Q: An arginine stands out on one strand of this target, a bacterial KTSC domain-containing protein, where it meets acidic side chains of an antibody Fv.

The target sequence is: MTDWVYVRSSAIRKVGYESASQRMYIDFNDSDPYYEFYGVPESVFKEFVNADSVGRYYHDYIKDQYDC

The starting Fv is: VH: EVQLVESGGGLVQPGGSLRLSCAASGFTFSDYDMNWVRQAPGKGLEWVGEIEDKDNRYTTHYAESVKGRFTISRDDSKNSLYLQMNSLKTEDTAVYYCARTVFVEFRKNALVDVLDPWGQGTTVTVSS VL: DIVMTQTPLSLSVTPGQPASISCKSSQSLEITFGIIYLNWVLQKPGQSPQRLIYEASNRHSGVPDRFSGSGSGTDFTLKISRVEAEDVGVYYCMQNRDGKTFGQGTKLEIK

Backbone model:
């Protein structure tokens, strides 16, 4: 079961994570379907959803780092 | 100030169809996910389904008991939520409530969804 | 589907005495991030349902502090420290981890 967290962000609605497979999912506002990221450590997922700006964290540390 | 008012309930025969409406006021309707919840006479609450807001592409989700028979839609220009019920069964007899999803921050950046408010309900009776 | 089971289904309480309602889920409602997808809803006689508690233990605005929620994983409890006449109604637990599913309800009466 994917663990989903709704987040406060203008760009991102929710982030999903599967610890067994280290897969992360991002459901962007105005995007369909959600994006999938591979090889994401649980610590990165936790830092991401706890970041001061979830959108900025995505651009700085997720985008182009964990492409499927 | 925030209000939801259901209408369109009535008596219908098994196999028939009925369309319920929910009129919203006091908030920016297009910014919120909306839900239908029903309550059979003398029974508990049963979630029927939801429709997500405009930014989330109006995606719908349904309880298994109604999937394929019920359709949730909305018209943001009219601040209205709809439930189209087809192939009605006696088991669909219930009071139908609409309810708004509100996201509440319970820690930094993390939100949980809650249903608030609920409408007063509209009664659907499916019988011969 | 996640099945929600409430006990007891009916509860008769002397005013001023405590009440406790149990809710159990067929699957964990707590994710590894520590979010608990469990809510309590109250339906007073002749009224629409209203929110009571979210994320297992957080009271909604306007809910008296005699109401408290607790629990984790699959086992949850709603407690009322001193029951008052206005507390009568049916209490539902509801999971929102995967769709939404309500318990059967617990009817609280004053005796």
């Amino acid at each position: 079961m994917t663990d989903w967290v709704y987040v406060r962000s203008s760009a991102i609605r929710k982030v999903g994570y599967e610890s067994a497979s280290q897969r992360m999912y991002i459901d962007f506002n105005d995007s369909d379907p959600y994006y999938e990221f591979y090889g994401v450590p649980e610590s990165v997922f936790k830092e991401f959803v706890n970041a001061d700006s979830v959108g900025r964290y995505y651009h700085d540390y997720i985008k182009d780092q964990y492409d499927c | 100030e925030v209000q939801l008012v259901e209408s369109g309930g009535g008596l219908v025969q098994p196999g028939g169809s009925l369309r319920l409406s929910c009129a919203a006021s006091g908030f920016t309707f297009s910014d919120y996910d909306m839900n239908w919840v029903r309550q059979a006479p003398g029974k508990g609450l049963e979630w029927v389904g939801e429709i997500e807001d405009k930014d989330n592409r109006y995606t719908t989700h349904y309880a298994e008991s109604v999937k394929g028979r019920f359709t949730i839609s909305r018209d943001d220009s009219k601040n209205s939520l709809y439930l189209q019920m087809n192939s009605l069964k006696t088991e669909d007899t219930a009071v139908y409530y609409c309810a708004r999803t509100v996201f509440v921050e319970f820690r930094k950046n993390a939100l949980v969804d809650v249903l608030d408010p609920w409408g007063q309900g509209t009664t659907v009776t499916v019988s011969s | 589907d996640i099945v929600m089971t409430q006990t007891p289904l009916s509860l008769s309480v002397t005013p001023g005495q405590p009440a406790s309602i149990s809710c159990k889920s067929s699957q964990s409602l707590e994710i590894t991030f520590g979010i608990i997808y469990l809510n309590w809803v109250l339906q007073k006689p002749g009224q629409s349902p209203q929110r009571l508690i979210y994320e297992a233990s957080n009271r909604h605005s306007g809910v008296p502090d005699r109401f408290s929620g607790s629990g984790s994983g699959t086992d949850f409890t709603l407690k009322i420290s001193r029951v008052e006449a206005e507390d009568v109604g049916v209490y539902y637990c509801m999971q929102n981890r995967d769709g939404k599913t309500f318990g059967q309800g617990t009817k609280l009466e004053i005796k």

How do they fit together?

A: That is Arg13, which forms salt bridges with H:Asp33 and H:Glu52. H: and L: mark the binder's heavy and light chains, target residues have no prefix, and numbering runs sequentially along each chain. CDR-H3 lies along Tyr6 to Arg8 and reaches the loop around Asp52, while CDR-L1 covers Asp3 to Val5 and the helix bearing Lys46. All structures and binding outcomes here are computed, with no experiment behind them.

Q: Could aspartate in place of H:Asn109 give the binder a tighter hold?

A: No, the predicted hold is looser. This CDR-H3 asparagine pairs its backbone with that of Arg8, hydrogen bonds to the Ala51 backbone and rests against Val54. The aspartate design has no reliable structure, so the cause is uncertain, but a carboxylate cannot donate hydrogen bonds as an amide does. The starting design remains the current lead.

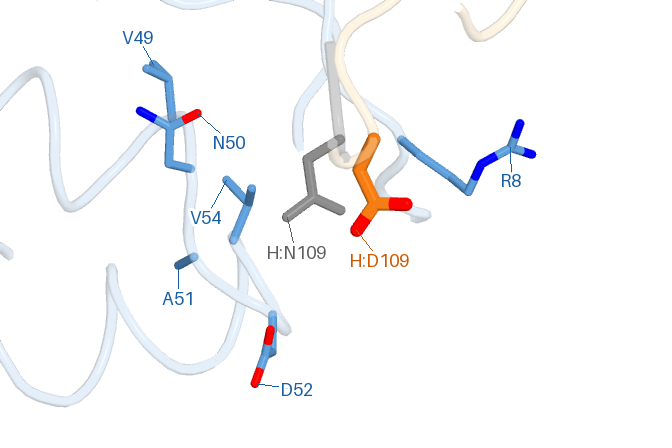
Aspartate (orange) in place of H:Asn109 (gray), with target residues including Arg8, Ala51 and Val54 in blue. In every panel, a dashed line is a polar contact in that particular model; the text goes by what most predictions agree on, which may be fewer bonds.

Q: What's the binding verdict on leucine in place of H:Asp55?

A: Favorable: binding is predicted to be stronger, and this becomes the current lead. The aspartate, in CDR-H2, makes a backbone hydrogen bond with Asp30 but puts like charges close together. Leucine keeps that bond and packs against Asn29. Relief of repulsion and the added packing probably both help.

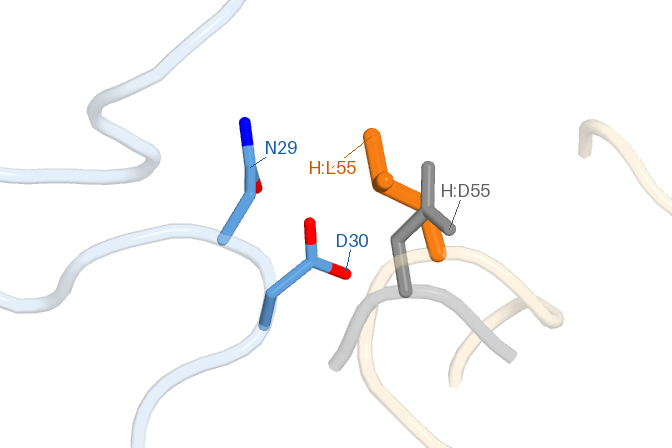
Leucine in place of H:Asp55, beside the target's Asn29 and Asp30.

Q: If a design with asparagine in place of H:Leu111 were made, would it lose grip?

A: Yes, its grip is expected to loosen greatly, so leucine stays. This CDR-H3 residue pairs backbones with Tyr6 and lies against Tyr6, Val7 and Arg8. The asparagine design cannot be placed with confidence, though a polar amide plausibly substitutes poorly for that nonpolar packing.

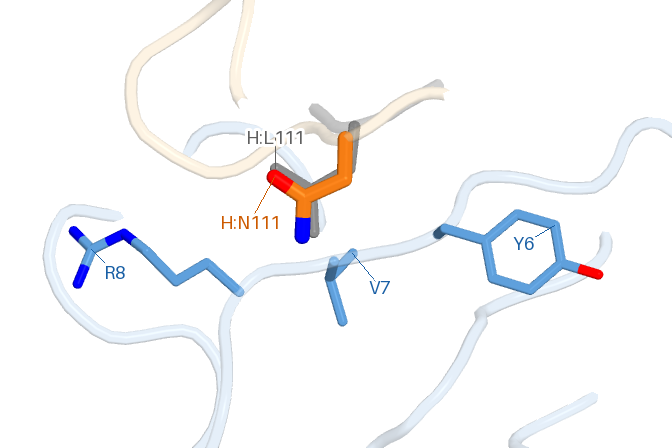
Asparagine in place of H:Leu111, with the target's Tyr6, Val7 and Arg8.

Q: Does binding get worse or better with serine in place of H:Asn109?

A: Far better, by prediction, and serine joins H:Leu55 in the current lead. It keeps the backbone pairing with Arg8, gives up Val54, and hydrogen bonds to the backbone of Asp52 as well as Ala51. A small hydroxyl seems to fit this loop more closely, and neighboring H:Lys108 now packs against Asn50. The gain comes despite losing the H:Glu105 salt bridge to Arg8, the H:Arg57 bond to Ser31 and the L:Phe33 contact with Phe45.

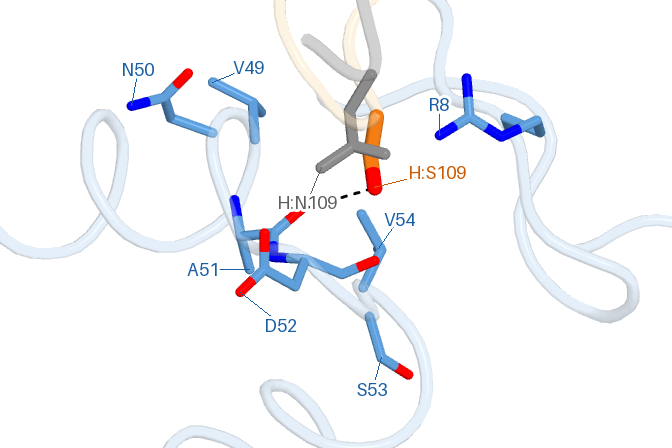
Serine in place of H:Asn109, with the target's Arg8 and Val49 through Val54.

Q: Does proline in place of H:Lys108 reduce affinity?

A: Yes, computed affinity falls sharply, and lysine is kept. Besides touching Asn50, lysine forms a salt bridge with Asp52 and uses its backbone to hydrogen bond to Arg8. Proline only grazes Arg8 and Asn50, and H:Ser109 loses its bond to Asp52. With no charge, no backbone NH and a rigid ring, proline probably disrupts this part of CDR-H3 more than new contacts elsewhere can offset.

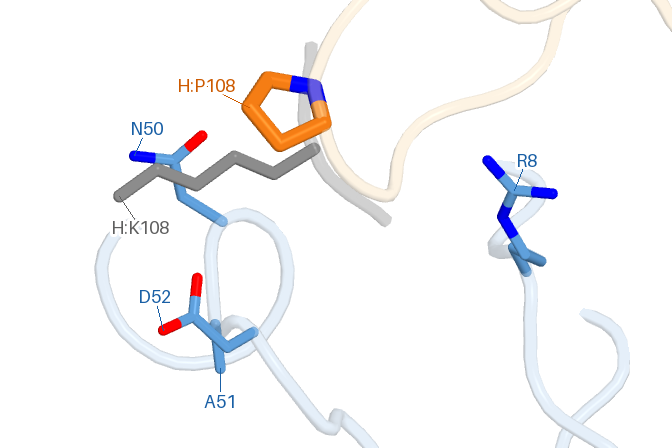
Proline in place of H:Lys108, near the target's Arg8, Asn50 and Asp52.

Q: With leucine in place of L:Ile35, does the binder bind more or less avidly?

A: Less avidly in the prediction, so the current lead stands. Either side chain packs against Val5 from CDR-L1. Nearby, however, L:Thr32 loses its hydrogen bonds to Asp3 and bonds to Glu42 instead. Isoleucine's branching close to the backbone may help hold the loop against Asp3.

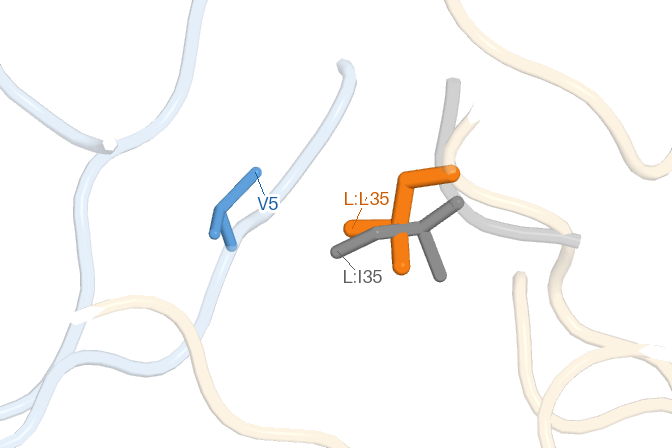
Leucine in place of L:Ile35, beside the target's Val5.

Q: Could lysine in place of H:Arg57 tighten the hold?

A: No, the modelled hold stays similar, and arginine remains. From CDR-H2, it hydrogen bonds to the Asp30 backbone, touches Ser31 and forms a salt bridge with Asp32. Lysine keeps the hydrogen bond and leans on Asp30, without the other contacts. Either positive side chain may be adequate beside this acidic loop.

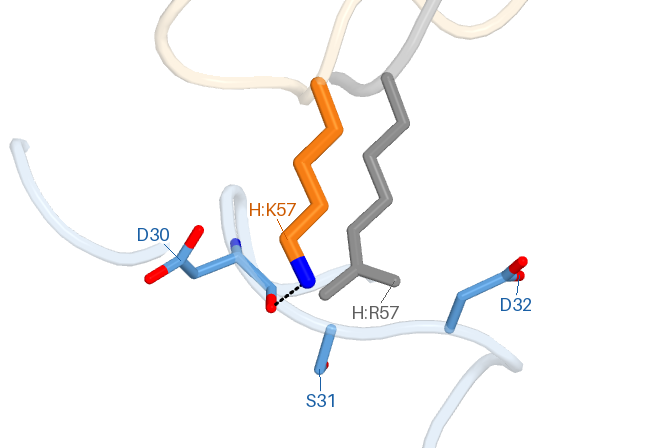
Lysine in place of H:Arg57, with the target's Asp30, Ser31 and Asp32.

Q: What's the verdict on tyrosine in place of H:Ser109?

A: Unfavorable: predicted binding is much weaker, so serine stays. Tyrosine preserves the backbone pairing with Arg8, but merely presses against Ala51 and Asp52 where serine hydrogen bonds to them. H:Lys108 also loses Asn50. Taken with asparagine and aspartate, this suggests that the site prefers a small, uncharged hydrogen bond donor.

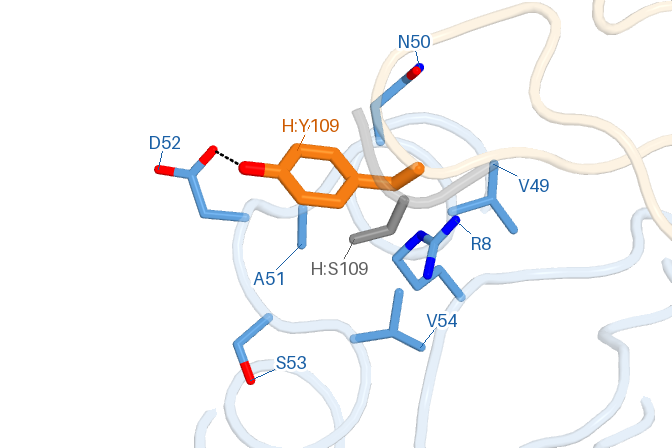
Tyrosine in place of H:Ser109, with target residues including Arg8, Ala51 and Asp52.

Q: Would a design with phenylalanine in place of H:Leu111 lose grip?

A: Yes, a far looser grip is predicted, and leucine is retained. No dependable structure shows what becomes of the contacts along Tyr6 to Arg8. Since a polar amide and a larger nonpolar ring both fare badly, leucine's size and shape probably matter along with its hydrophobicity.

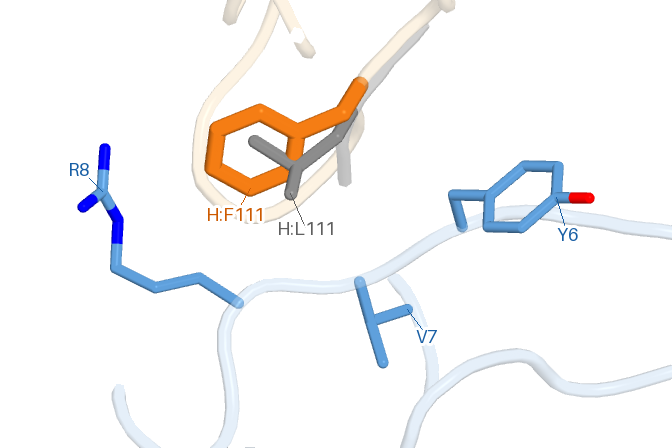
Phenylalanine in place of H:Leu111, with the target's Tyr6, Val7 and Arg8.

Q: Is binding worse or better with leucine in place of H:Glu52?

A: Better, according to the prediction, and the substitution enters the current lead. This CDR-H2 position gives up its salt bridge with Arg13 but still packs against it. Elsewhere, H:Arg57 regains its bond to the Ser31 backbone, and H:Ala110 pairs backbones with Val49. Because H:Asp33 still supplies a countercharge, Arg13 may be better served by a nonpolar neighbor than by another carboxylate, which is costly to strip of water.

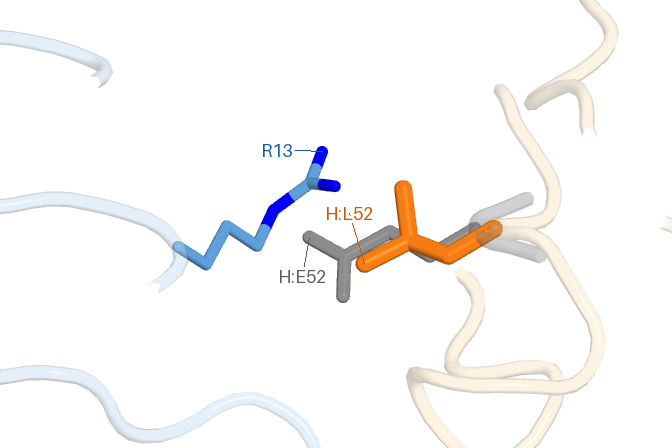
Leucine in place of H:Glu52, beside the target's Arg13.

Q: Does aspartate in place of H:Asn56 reduce affinity?

A: Yes, predicted affinity drops steeply, so asparagine stays. In the current lead it rests against Arg13 and Asn29. Aspartate gains a salt bridge with Arg13 but sits near the negative Asp27, and its CDR-H2 neighbors lose packing: H:Leu52 with Arg13, H:Leu55 with Asn29 and H:Arg57 with Asp30. Repulsion probably unsettles the loop by more than the salt bridge is worth.

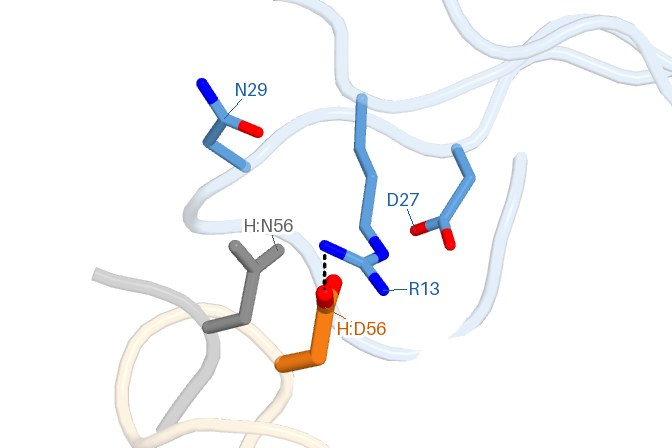
Aspartate in place of H:Asn56, with the target's Arg13, Asp27 and Asn29.

Q: With leucine in place of L:Ile31, is the target bound more or less avidly?

A: Less avidly, as modelled, and isoleucine is kept. Both residues touch Asp3, but L:Thr32 again trades its hydrogen bonds with Asp3 for bonding to Glu42, and H:Ala110 loses its pairing with Val49. The resemblance to the L:Ile35 result suggests that both isoleucines help position CDR-L1.

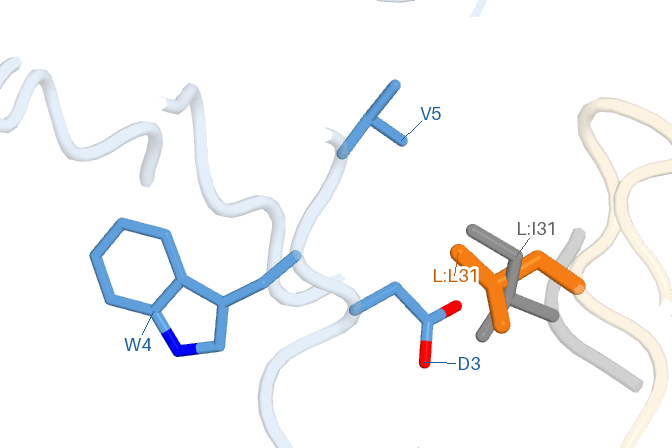
Leucine in place of L:Ile31, with the target's Asp3, Trp4 and Val5.

Q: Could valine in place of L:Phe33 give a tighter hold?

A: No, the computed hold is about the same, leaving the current lead unchanged. The ring spans Val5, Lys46, Val49 and Asn50, whereas valine touches just Phe45 and Lys46. Meanwhile H:Lys108 gains packing and H:Ser109 a backbone pairing with Ala51, which may make up for the smaller footprint.

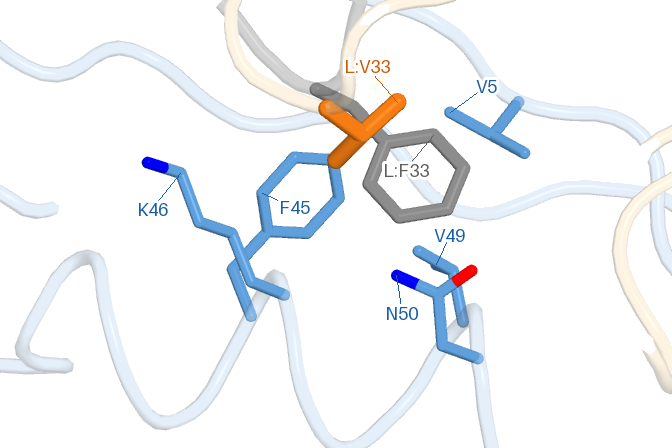
Valine in place of L:Phe33, with the target's Val5, Phe45, Lys46, Val49 and Asn50.

Q: What's the binding verdict on methionine in place of L:Gln27?

A: Indifferent: no real change is predicted, and glutamine stays. It only brushes Met1 from CDR-L1. Methionine packs against that residue, and so now does L:Asp98. Chain ends are often mobile, which may be why extra contact there brings no clear benefit.

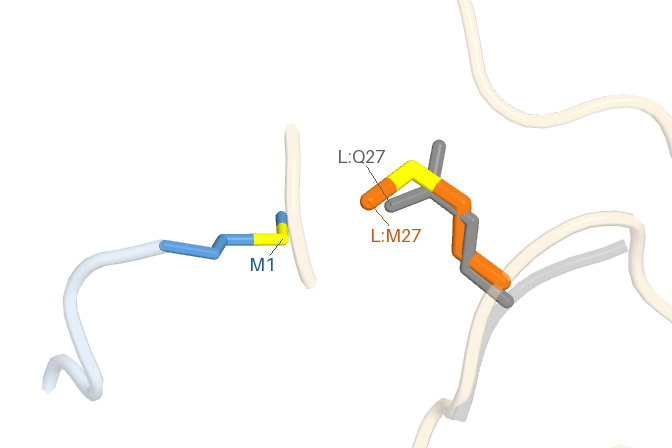
Methionine in place of L:Gln27, beside the target's Met1.

Q: Would a design with tyrosine in place of L:Phe33 lose grip?

A: No, its grip is expected to stay about the same, and phenylalanine is retained. Tyrosine still covers Val5, Lys46 and Val49 and now hydrogen bonds to Asn50, while H:Ala110 loses its pairing with Val49. Together with valine, it suggests a fairly tolerant position.

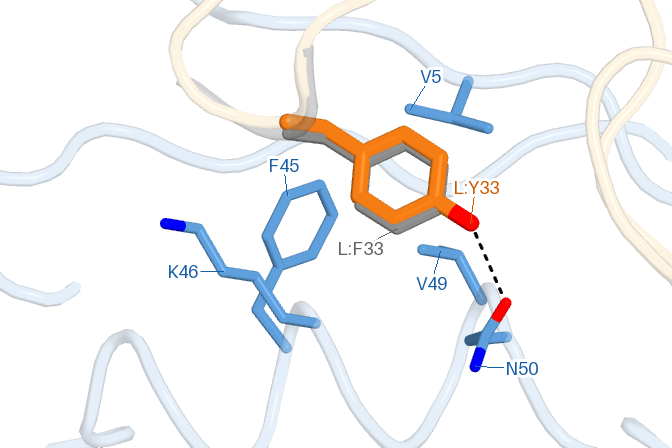
Tyrosine in place of L:Phe33, with target residues including Val5, Lys46, Val49 and Asn50.

Q: Which design comes out best overall?

A: The one carrying leucine in place of H:Glu52, leucine in place of H:Asp55 and serine in place of H:Asn109. It is predicted to bind far better than the start, with a confidently modelled interface.

Its sequence is: VH: EVQLVESGGGLVQPGGSLRLSCAASGFTFSDYDMNWVRQAPGKGLEWVGEILDKLNRYTTHYAESVKGRFTISRDDSKNSLYLQMNSLKTEDTAVYYCARTVFVEFRKSALVDVLDPWGQGTTVTVSS VL: DIVMTQTPLSLSVTPGQPASISCKSSQSLEITFGIIYLNWVLQKPGQSPQRLIYEASNRHSGVPDRFSGSGSGTDFTLKISRVEAEDVGVYYCMQNRDGKTFGQGTKLEIK

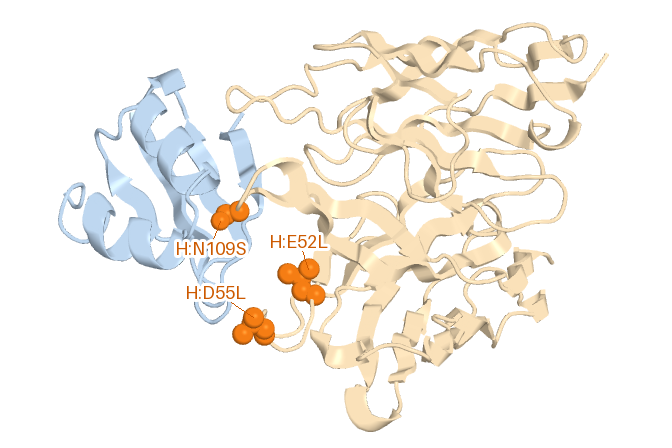
The whole final complex, with the target pale blue, the binder pale orange and side chains that differ from the start as orange spheres.

Q: What does this target want from a binder?

A: The predictions favor a CDR-H3 that pairs its backbone with Tyr6 and Arg8 and carries closely fitted side chains: leucine at H:111, a small hydroxyl at H:109 for the Ala51 and Asp52 backbone, and lysine at H:108 facing Asp52. They disfavor asparagine or phenylalanine at H:111, acid or bulk at H:109, and proline at H:108.

Around Arg13, with H:Asp33 supplying the charge, they favor leucines at H:52 and H:55 and neutral asparagine at H:56. Acidic side chains near Asp27 and Asp30 are best avoided, even when they offer a salt bridge.

In the light chain, they favor isoleucine over leucine at L:31 and L:35, apparently to keep L:Thr32 bonded to Asp3. Positions L:27, L:33 and H:57 accept the substitutions tried with little change in predicted binding.